# Reading a minibinder's interface with a DUF1810 protein

The target is a DUF1810 domain-containing protein from Pelagerythrobacter marinus, possibly just one domain of it.

Target sequence: MTGQDPHGLCRFLRAQGCIYDTAVERLRRGTCHADWTHAIFPPLAGLSRDETTERFALRSIDEAAAYLEHAVLGARYRRCVGELAPHLAKPPYCLFGPCDTMRLWSSLTLFEAVEPAPAFTAVLDAWFAGRREERTLERLGRTAPHGGPGNRSGPGRHR

The starting binder, an 88-residue minibinder: MSEKERRRLNRKIENEIDAFREMLGMPDAIPQQEWLVRYIKRKIKENKGASKSVRADQDRLLKEAQDQLELWKKNPAALEAAKRKRRQ

Computed backbone of the complex, before any changes:
């Protein structure tokens, strides 16, 4: 029923239905194809000019939380990130071009903000020098106070 | 392939270049630039029917990427300066 999916997560299930097994196998082998990374490693919305990436972007941390809690999508995300582990001693260009690497970085930054996990941190440390993707943090309100609501987030003080 | 579709393809190349600039300062800048050069060469081969102006853009993008790669390989200080500028 369409009213049971308020974040429209079914779009990921449809996109992954044809390609998930291929994506897992290519990640395991250490090869990648740009046609599916938008569906496997979704970033926060508003960061890309690419229409397909934005269609499969998550609009909020609440949508990202719902994605990780989803029995199928959450398991698949963790599985795909887990498949990166054997490759972390090698540079990301063994698997990804620049756009796919940026998408992964933004996606991991987003999902780590939802649920810290050793697997997410391991990739961020190995391939991104422990840095989180700043545009994602900024949009989540985790950057400097000039745009950051956290400094005004006292109990009962939110606007 | 229409001219609109071919310009869209050149925009994909430009998107990869822009994504690389955003990642500058990460490990592996040289290997990523090498990947970018290979990517542009592949797209040019795929677009052999392009108009004269589109071909000129593609050739320029390839030459710029190749020149940048060679500069960084021969002059590590230029790479470090580019990384510092990107952080600002």
């Amino acid at each position: 029923m369409t009213g049971q999916d308020p974040h429209g997560l079914c779009r990921f299930l449809r996109a992954q239905g044809c390609i998930y097994d291929t994506a897992v196998e290519r990640l395991r082998r250490g090869t990648c194809h740009a046609d599916w990374t938008h569906a496997i490693f979704p970033p926060l919305a508003g960061l890309s000019r690419d229409e397909t990436t934005e269609r499969f972007a998550l609009r909020s941390i609440d949508e990202a939380a719902a994605y990780l809690e989803h029995a199928v999508l959450g398991a698949r995300y963790r599985r795909c990130v887990g498949e990166l582990a054997p490759h972390l001693a090698k540079p990301p260009y063994c698997l990804f071009g620049p756009c796919d690497t940026m998408r992964l970085w933004s996606s991991l930054t987003l999902f780590e903000a939802v649920e810290p996990a050793p697997a997410f941190t391991a990739v961020l440390d190995a391939w991104f020098a422990g840095r989180r993707e700043e545009r994602t943090l900024e949009r989540l309100g985790r950057t400097a106070p000039h745009g950051g609501p956290g400094n005004r987030s006292g109990p009962g003080r939110h606007r | 392939m229409s001219e609109k579709e071919r310009r869209r393809l050149n925009r994909k190349i430009e998107n990869e270049i822009d994504a690389f600039r955003e990642m500058l300062g990460m490990p592996d800048a040289i290997p990523q630039q090498e990947w970018l050069v290979r990517y542009i060469k592949r797209k040019i081969k795929e677009n052999k029917g392009a108009s004269k102006s589109v071909r000129a853009d593609q050739d320029r993008l390839l030459k710029e990427a190749q020149d940048q790669l060679e500069l960084w390989k021969k002059n590590p200080a230029a790479l470090e300066a580019a990384k510092r500028k990107r952080r600002q």

The site is largely nonpolar. It centers on the target's helical residues P98, C99, T101 and M102, with Y93 and G97 to one side and W105, F128 and R131 to the other. The binder meets it with its first two helices and the loop between them.

All structures and outcomes here come from computer prediction, not from experiment. Every change is to the binder, and each mutant is built on the running best, initially the starting design.

## 1. A19→G

Problem: Binder A19, in helix 1, rests against target P98 and C99. Can its methyl group be spared?

Solution: The mutant is predicted to bind worse, and the model cannot place it reliably. Glycine probably costs both close packing and helix stability.

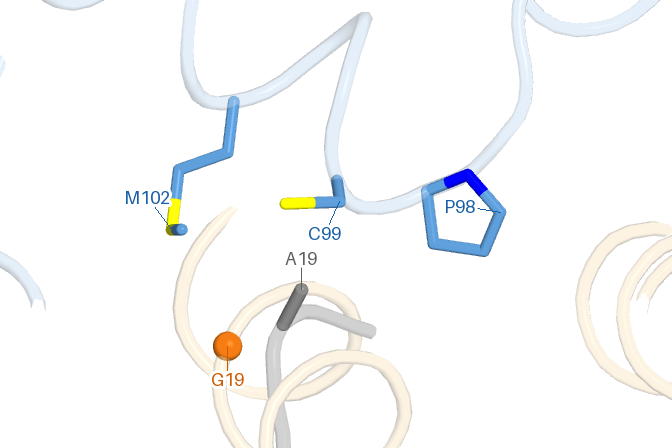
A19→G beside target P98, C99 and M102, with the old side chain gray, the new one orange and target residues blue. The close-ups each come from a single predicted structure, whose polar contacts are dashed; the text follows the consensus of the predictions, so the two can differ.

## 2. M23→D

Problem: M23, also in helix 1, lies on target P98, T101 and M102. How does aspartate fare here?

Solution: Predicted affinity is lower, with no dependable pose. A short, charged side chain likely pays to shed its water against this nonpolar surface.

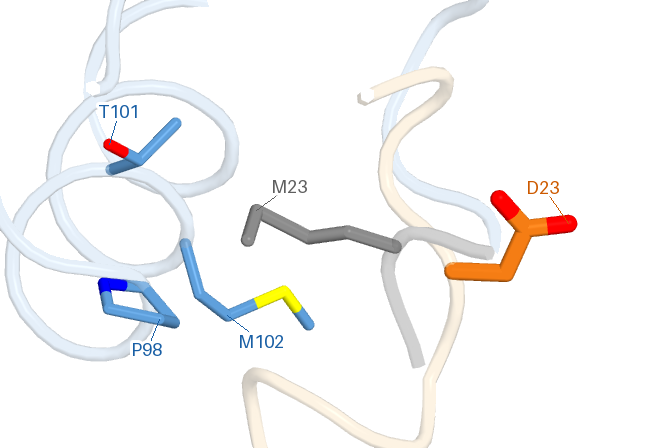
M23→D with target P98, T101 and M102.

## 3. E16→L, F20→W, E22→D

Problem: In helix 1, E16 touches target C99 and hydrogen-bonds to its backbone, F20 meets P98, and E22 meets M102. What follows from swapping all three?

Solution: The mutant ranks lower, and its position is uncertain. Leucine cannot make E16's hydrogen bond, though tryptophan's bulk or aspartate's shorter reach could also matter.

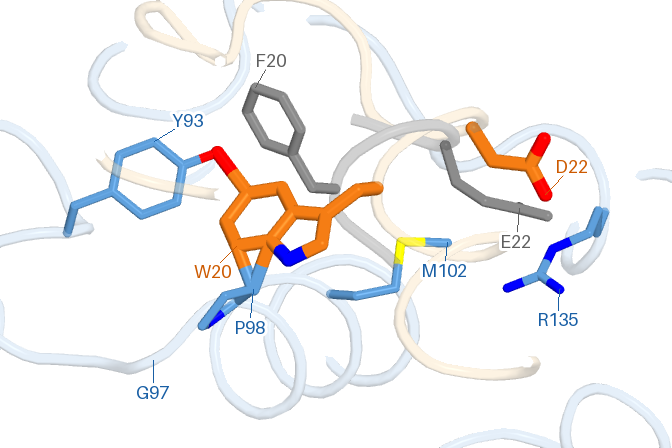
E22→D and F20→W near target Y93, P98 and M102.

## 4. E16→D, G25→Y, P31→R

Problem: E16 bonds to target C99, loop residue G25 grazes R131, and P31 in helix 2 brushes Y93. What do a shorter acid and two larger side chains do?

Solution: Binding is less likely, by the model, and no clear arrangement emerges. Aspartate may fall short of C99, or losing glycine and proline may reshape the turn between helices.

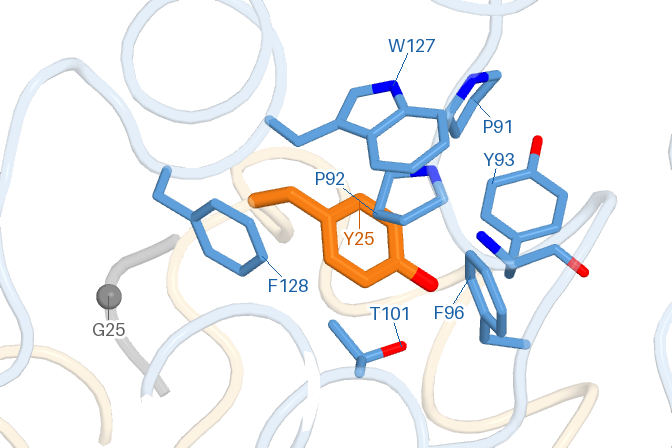
G25→Y, laid onto the earlier design's pose, near target Y93, W127 and F128.

## 5. M26→Q

Problem: Loop residue M26 nestles against target W105, F128 and R131. Can similarly sized glutamine stand in?

Solution: The change is predicted to be harmful, leaving the docking unresolved. A polar amide probably suits two aromatic rings less well than methionine's greasy, sulfur-containing chain.

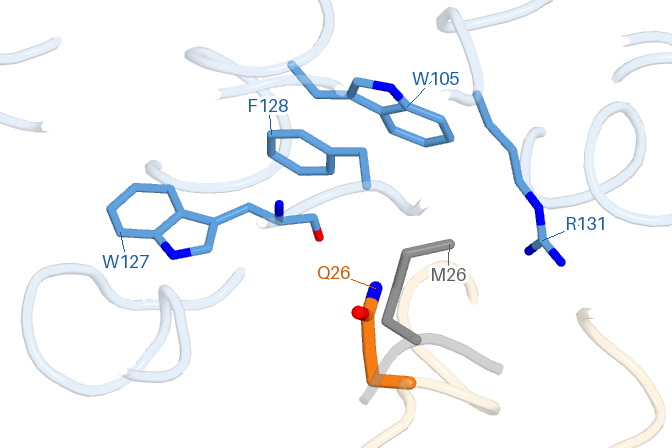
M26→Q with target W105, F128 and R131.

## 6. W35→F

Problem: W35, in helix 2, covers target G97 and P98. What happens with phenylalanine?

Solution: This mutant ranks lower and lacks a trustworthy pose. An aromatic ring alone seems insufficient, perhaps because phenylalanine has no polar group.

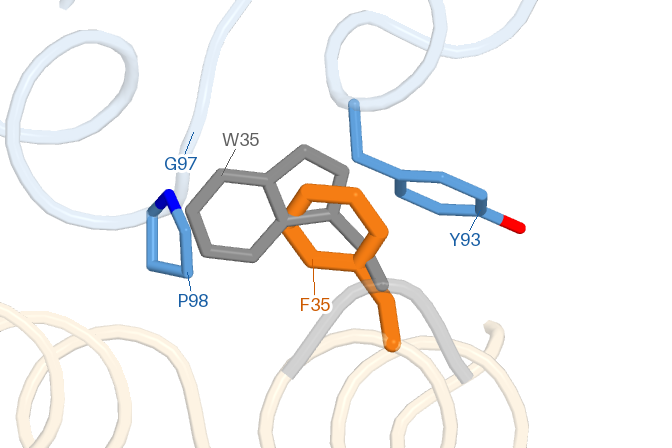
W35→F with target Y93, G97 and P98.

## 7. A19→N, E22→M, Q32→M

Problem: A19 contacts target P98 and C99, E22 contacts M102, and Q32 in helix 2 leans on Y93. How do an asparagine and two methionines compare?

Solution: The model expects worse binding and settles on no placement. Asparagine may crowd the spot alanine fills, but the three effects cannot be separated.

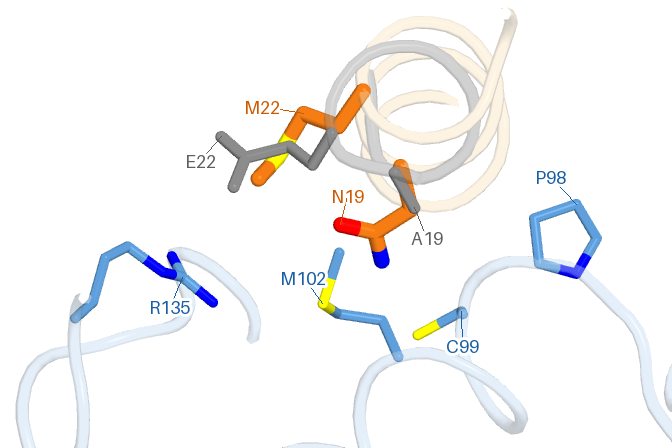
A19→N and E22→M near target P98, C99 and M102.

## 8. E16→M, A29→S, D57→E

Problem: E16 bonds to target C99, while A29 in helix 2 and D57 in helix 3 make no lasting target contact. What does changing them together do?

Solution: Predicted affinity falls, and the pose is doubtful. The lost hydrogen bond is the natural suspect, although the other changes could act through the fold.

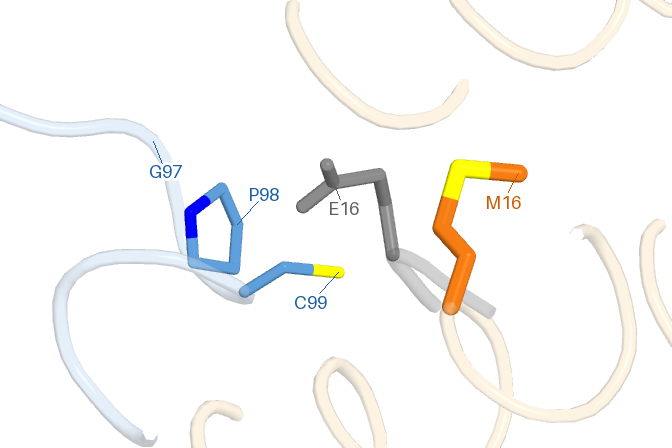
E16→M with target G97, P98 and C99.

## 9. E16→M, E22→Q, Q32→M

Problem: These three polar residues touch target C99, M102 and Y93, respectively. What comes of removing two negative charges and adding two methionines?

Solution: The mutant is predicted to bind worse, without a convincing fit. Extra nonpolar surface may not repay the loss of E16's hydrogen bond.

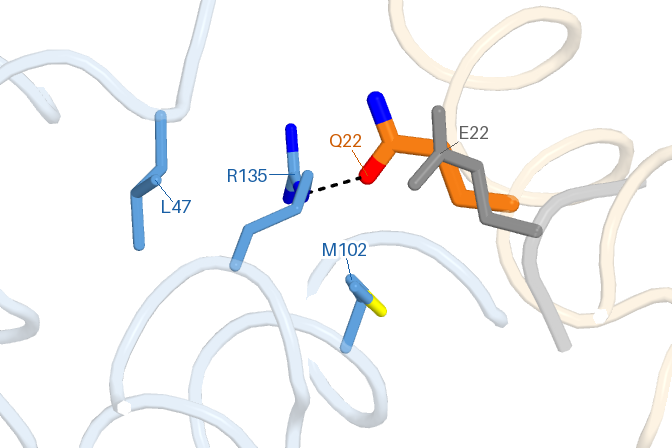
E22→Q with target L47, M102 and R135.

## 10. F20→Y

Problem: F20 sits against target P98. Does adding a hydroxyl matter?

Solution: It is predicted to be harmful, and the binder's location becomes unclear. The longer side chain may be awkward here, though the contacts offer no explanation.

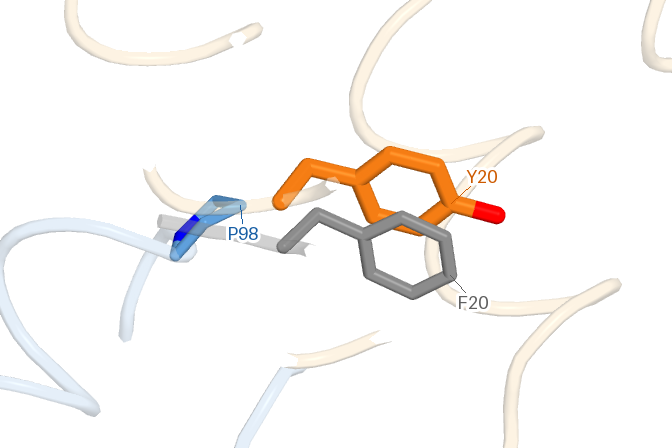
F20→Y beside target P98.

## 11. E16→K, A19→L, E22→D

Problem: Along helix 1, E16 meets target C99, A19 meets P98 and C99, and E22 meets M102. How does this face respond to a reversed charge, added bulk and a shorter acid?

Solution: It is less likely to bind, by the model, which finds no firm pose. Lysine cannot accept a hydrogen bond as glutamate does, and leucine may be too large.

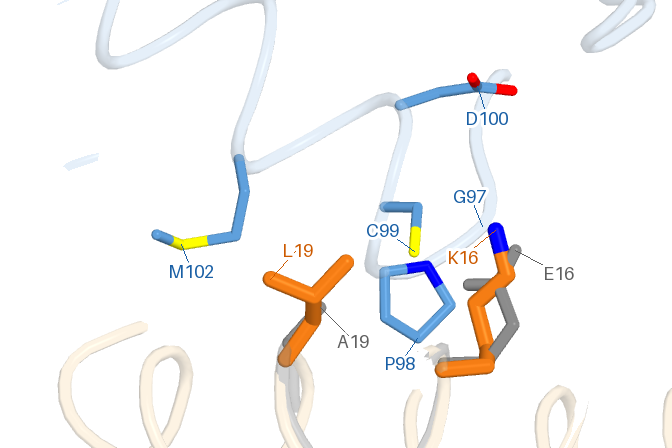
A19→L and E16→K, laid onto the earlier design's pose, near target P98, C99 and D100.

## 12. M26→R

Problem: M26 touches target W105, F128 and R131. How does arginine, which can stack on aromatic rings, do here?

Solution: The mutant ranks lower, with no reliable docking. Repulsion from R131 may contribute, but since glutamine also lost, the simpler inference is that this patch prefers a nonpolar partner.

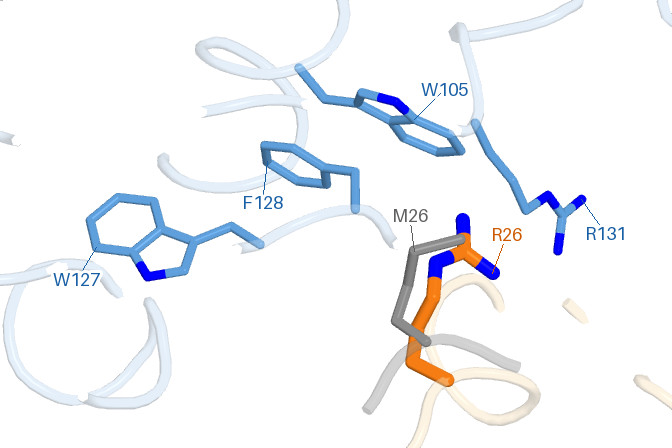
M26→R with target W105, F128 and R131.

## 13. W35→Y

Problem: W35 lies over target G97 and P98. What does tyrosine make of this spot?

Solution: The change is predicted to be helpful, and this mutant becomes the running best. Y35 packs against target Y93 and P98, while binder R86 now sits near the like-charged target R131. Since phenylalanine lost, the hydroxyl appears to matter, although no hydrogen bond is seen for it.

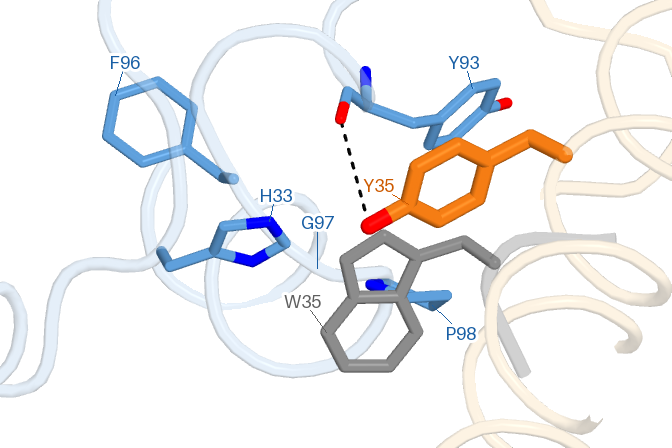
W35→Y with target H33, Y93, F96, G97 and P98.

## 14. E16→M, E22→Q, Q32→M

Problem: With Y35 in place, E16 touches target P98 and C99 and keeps its backbone bond, E22 touches M102, and Q32 contacts and hydrogen-bonds to Y93. How do mutant 9's changes fare now?

Solution: Predicted affinity is far lower, and no credible pose remains. Two hydrogen-bonding side chains go at once, which may explain the drop.

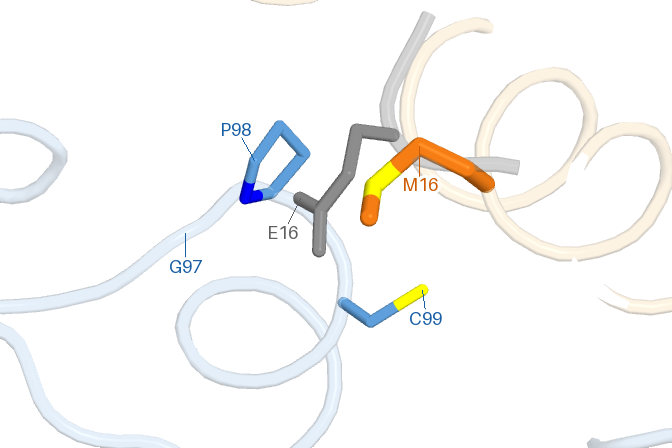
E16→M near target G97, P98 and C99.

## 15. E14→M, E16→M, F20→S

Problem: In helix 1, E14 has no consistent target contact, E16 holds target P98 and C99, and F20 now only skims P98. What do two methionines and a serine bring?

Solution: The mutant is predicted to bind worse and cannot be placed with confidence. Losing E16 is again a plausible cause, though not an isolated one.

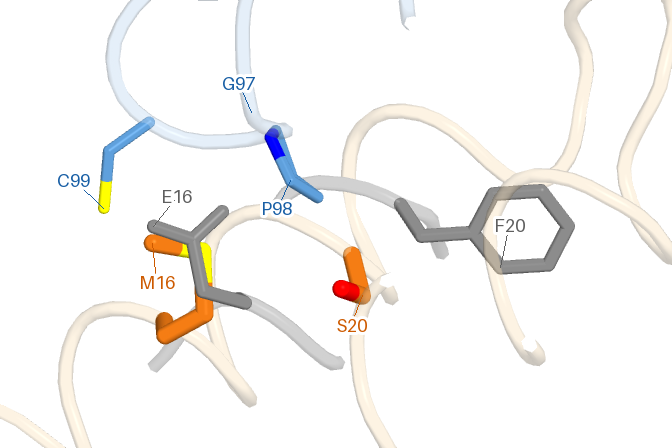
E16→M and F20→S with target G97, P98 and C99.

## 16. Q32→K, R42→K, R86→K

Problem: Q32 bonds to target Y93, R42 in helix 2 makes no regular target contact, and R86 in helix 4 is near R131. What if all become lysine?

Solution: The mutant ranks far lower, its pose undetermined. A charge at 32 may sit poorly against Y93, and lysine at 86 would preserve any repulsion.

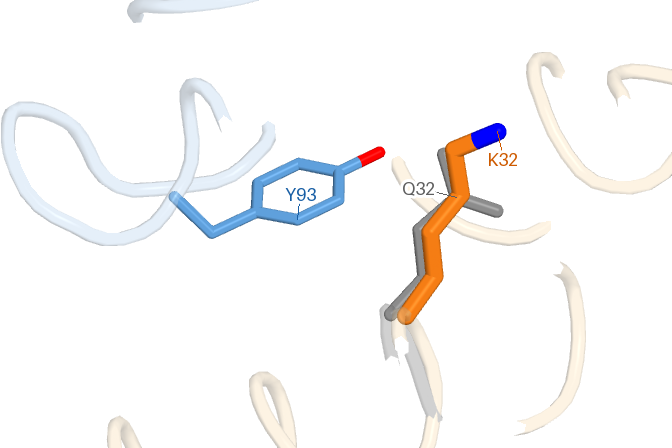
Q32→K beside target Y93.

## 17. F20→S, Q32→M, R86→M

Problem: F20 skims target P98, Q32 bonds to Y93, and R86 lies near the positive R131. What results from a serine and two methionines?

Solution: The mutant is predicted to bind far better and becomes the running best. S20 packs against P98, M32 spans Y93 and P98, and M86 has no steady target contact.

Other binder residues shift too. M23 leaves target P98 and T101 and gains F128, P27 trades P92 for A129, and D28 gains P91. Less bulk at 20, nonpolar packing at 32 and relief of repulsion at 86 could each contribute. F20→S and Q32→M appeared earlier only in losing mutants that also changed E16 or A19, so context probably matters.

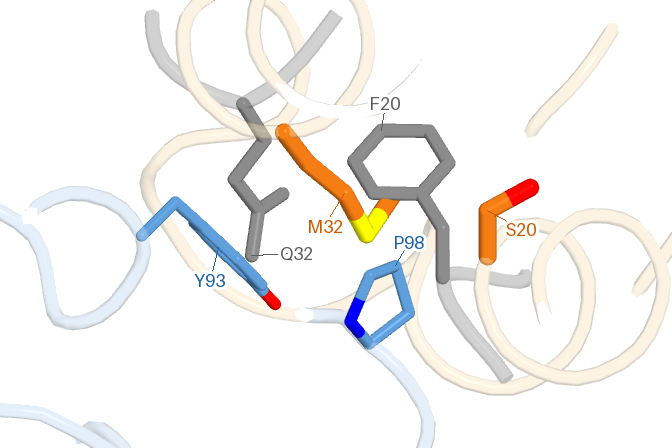
Q32→M and F20→S with target Y93 and P98.

## What this target wants

The overall best is mutant 17, carrying F20→S, Q32→M, W35→Y and R86→M. It ranks far higher than the start, with a confidently predicted interface.

Final sequence: MSEKERRRLNRKIENEIDASREMLGMPDAIPMQEYLVRYIKRKIKENKGASKSVRADQDRLLKEAQDQLELWKKNPAALEAAKRKMRQ

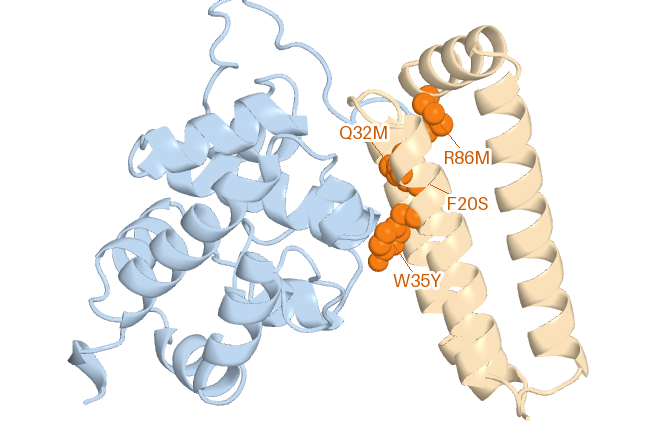
The whole final complex, with the target pale blue, the binder pale orange and side chains that differ from the start as orange spheres.

The predictions favor close packing around target P98. Binder A19 supplies a small side chain, and Y35 a hydroxyl-bearing ring that finally touches target H33, Y93, F96, G97 and P98. Serine at 20 and methionine at 32 are favored together with an uncharged residue at 86. Binder M23 and M26 provide flexible, nonpolar cover for target W105 and F128.

Among the binder's polar residues, E16 hydrogen-bonds to target C99, E22 rests on M102, and D18 forms a salt bridge with R49. Every mutant altering E16 or E22 ranked lower, though neither was changed alone, and D18 is untested.

The predictions disfavor glycine at 19, tyrosine at 20, aspartate at 23, glutamine or arginine at 26, and phenylalanine at 35. More tentatively, they argue against bulk at 19, lysine at 32 and positive charge near target R131.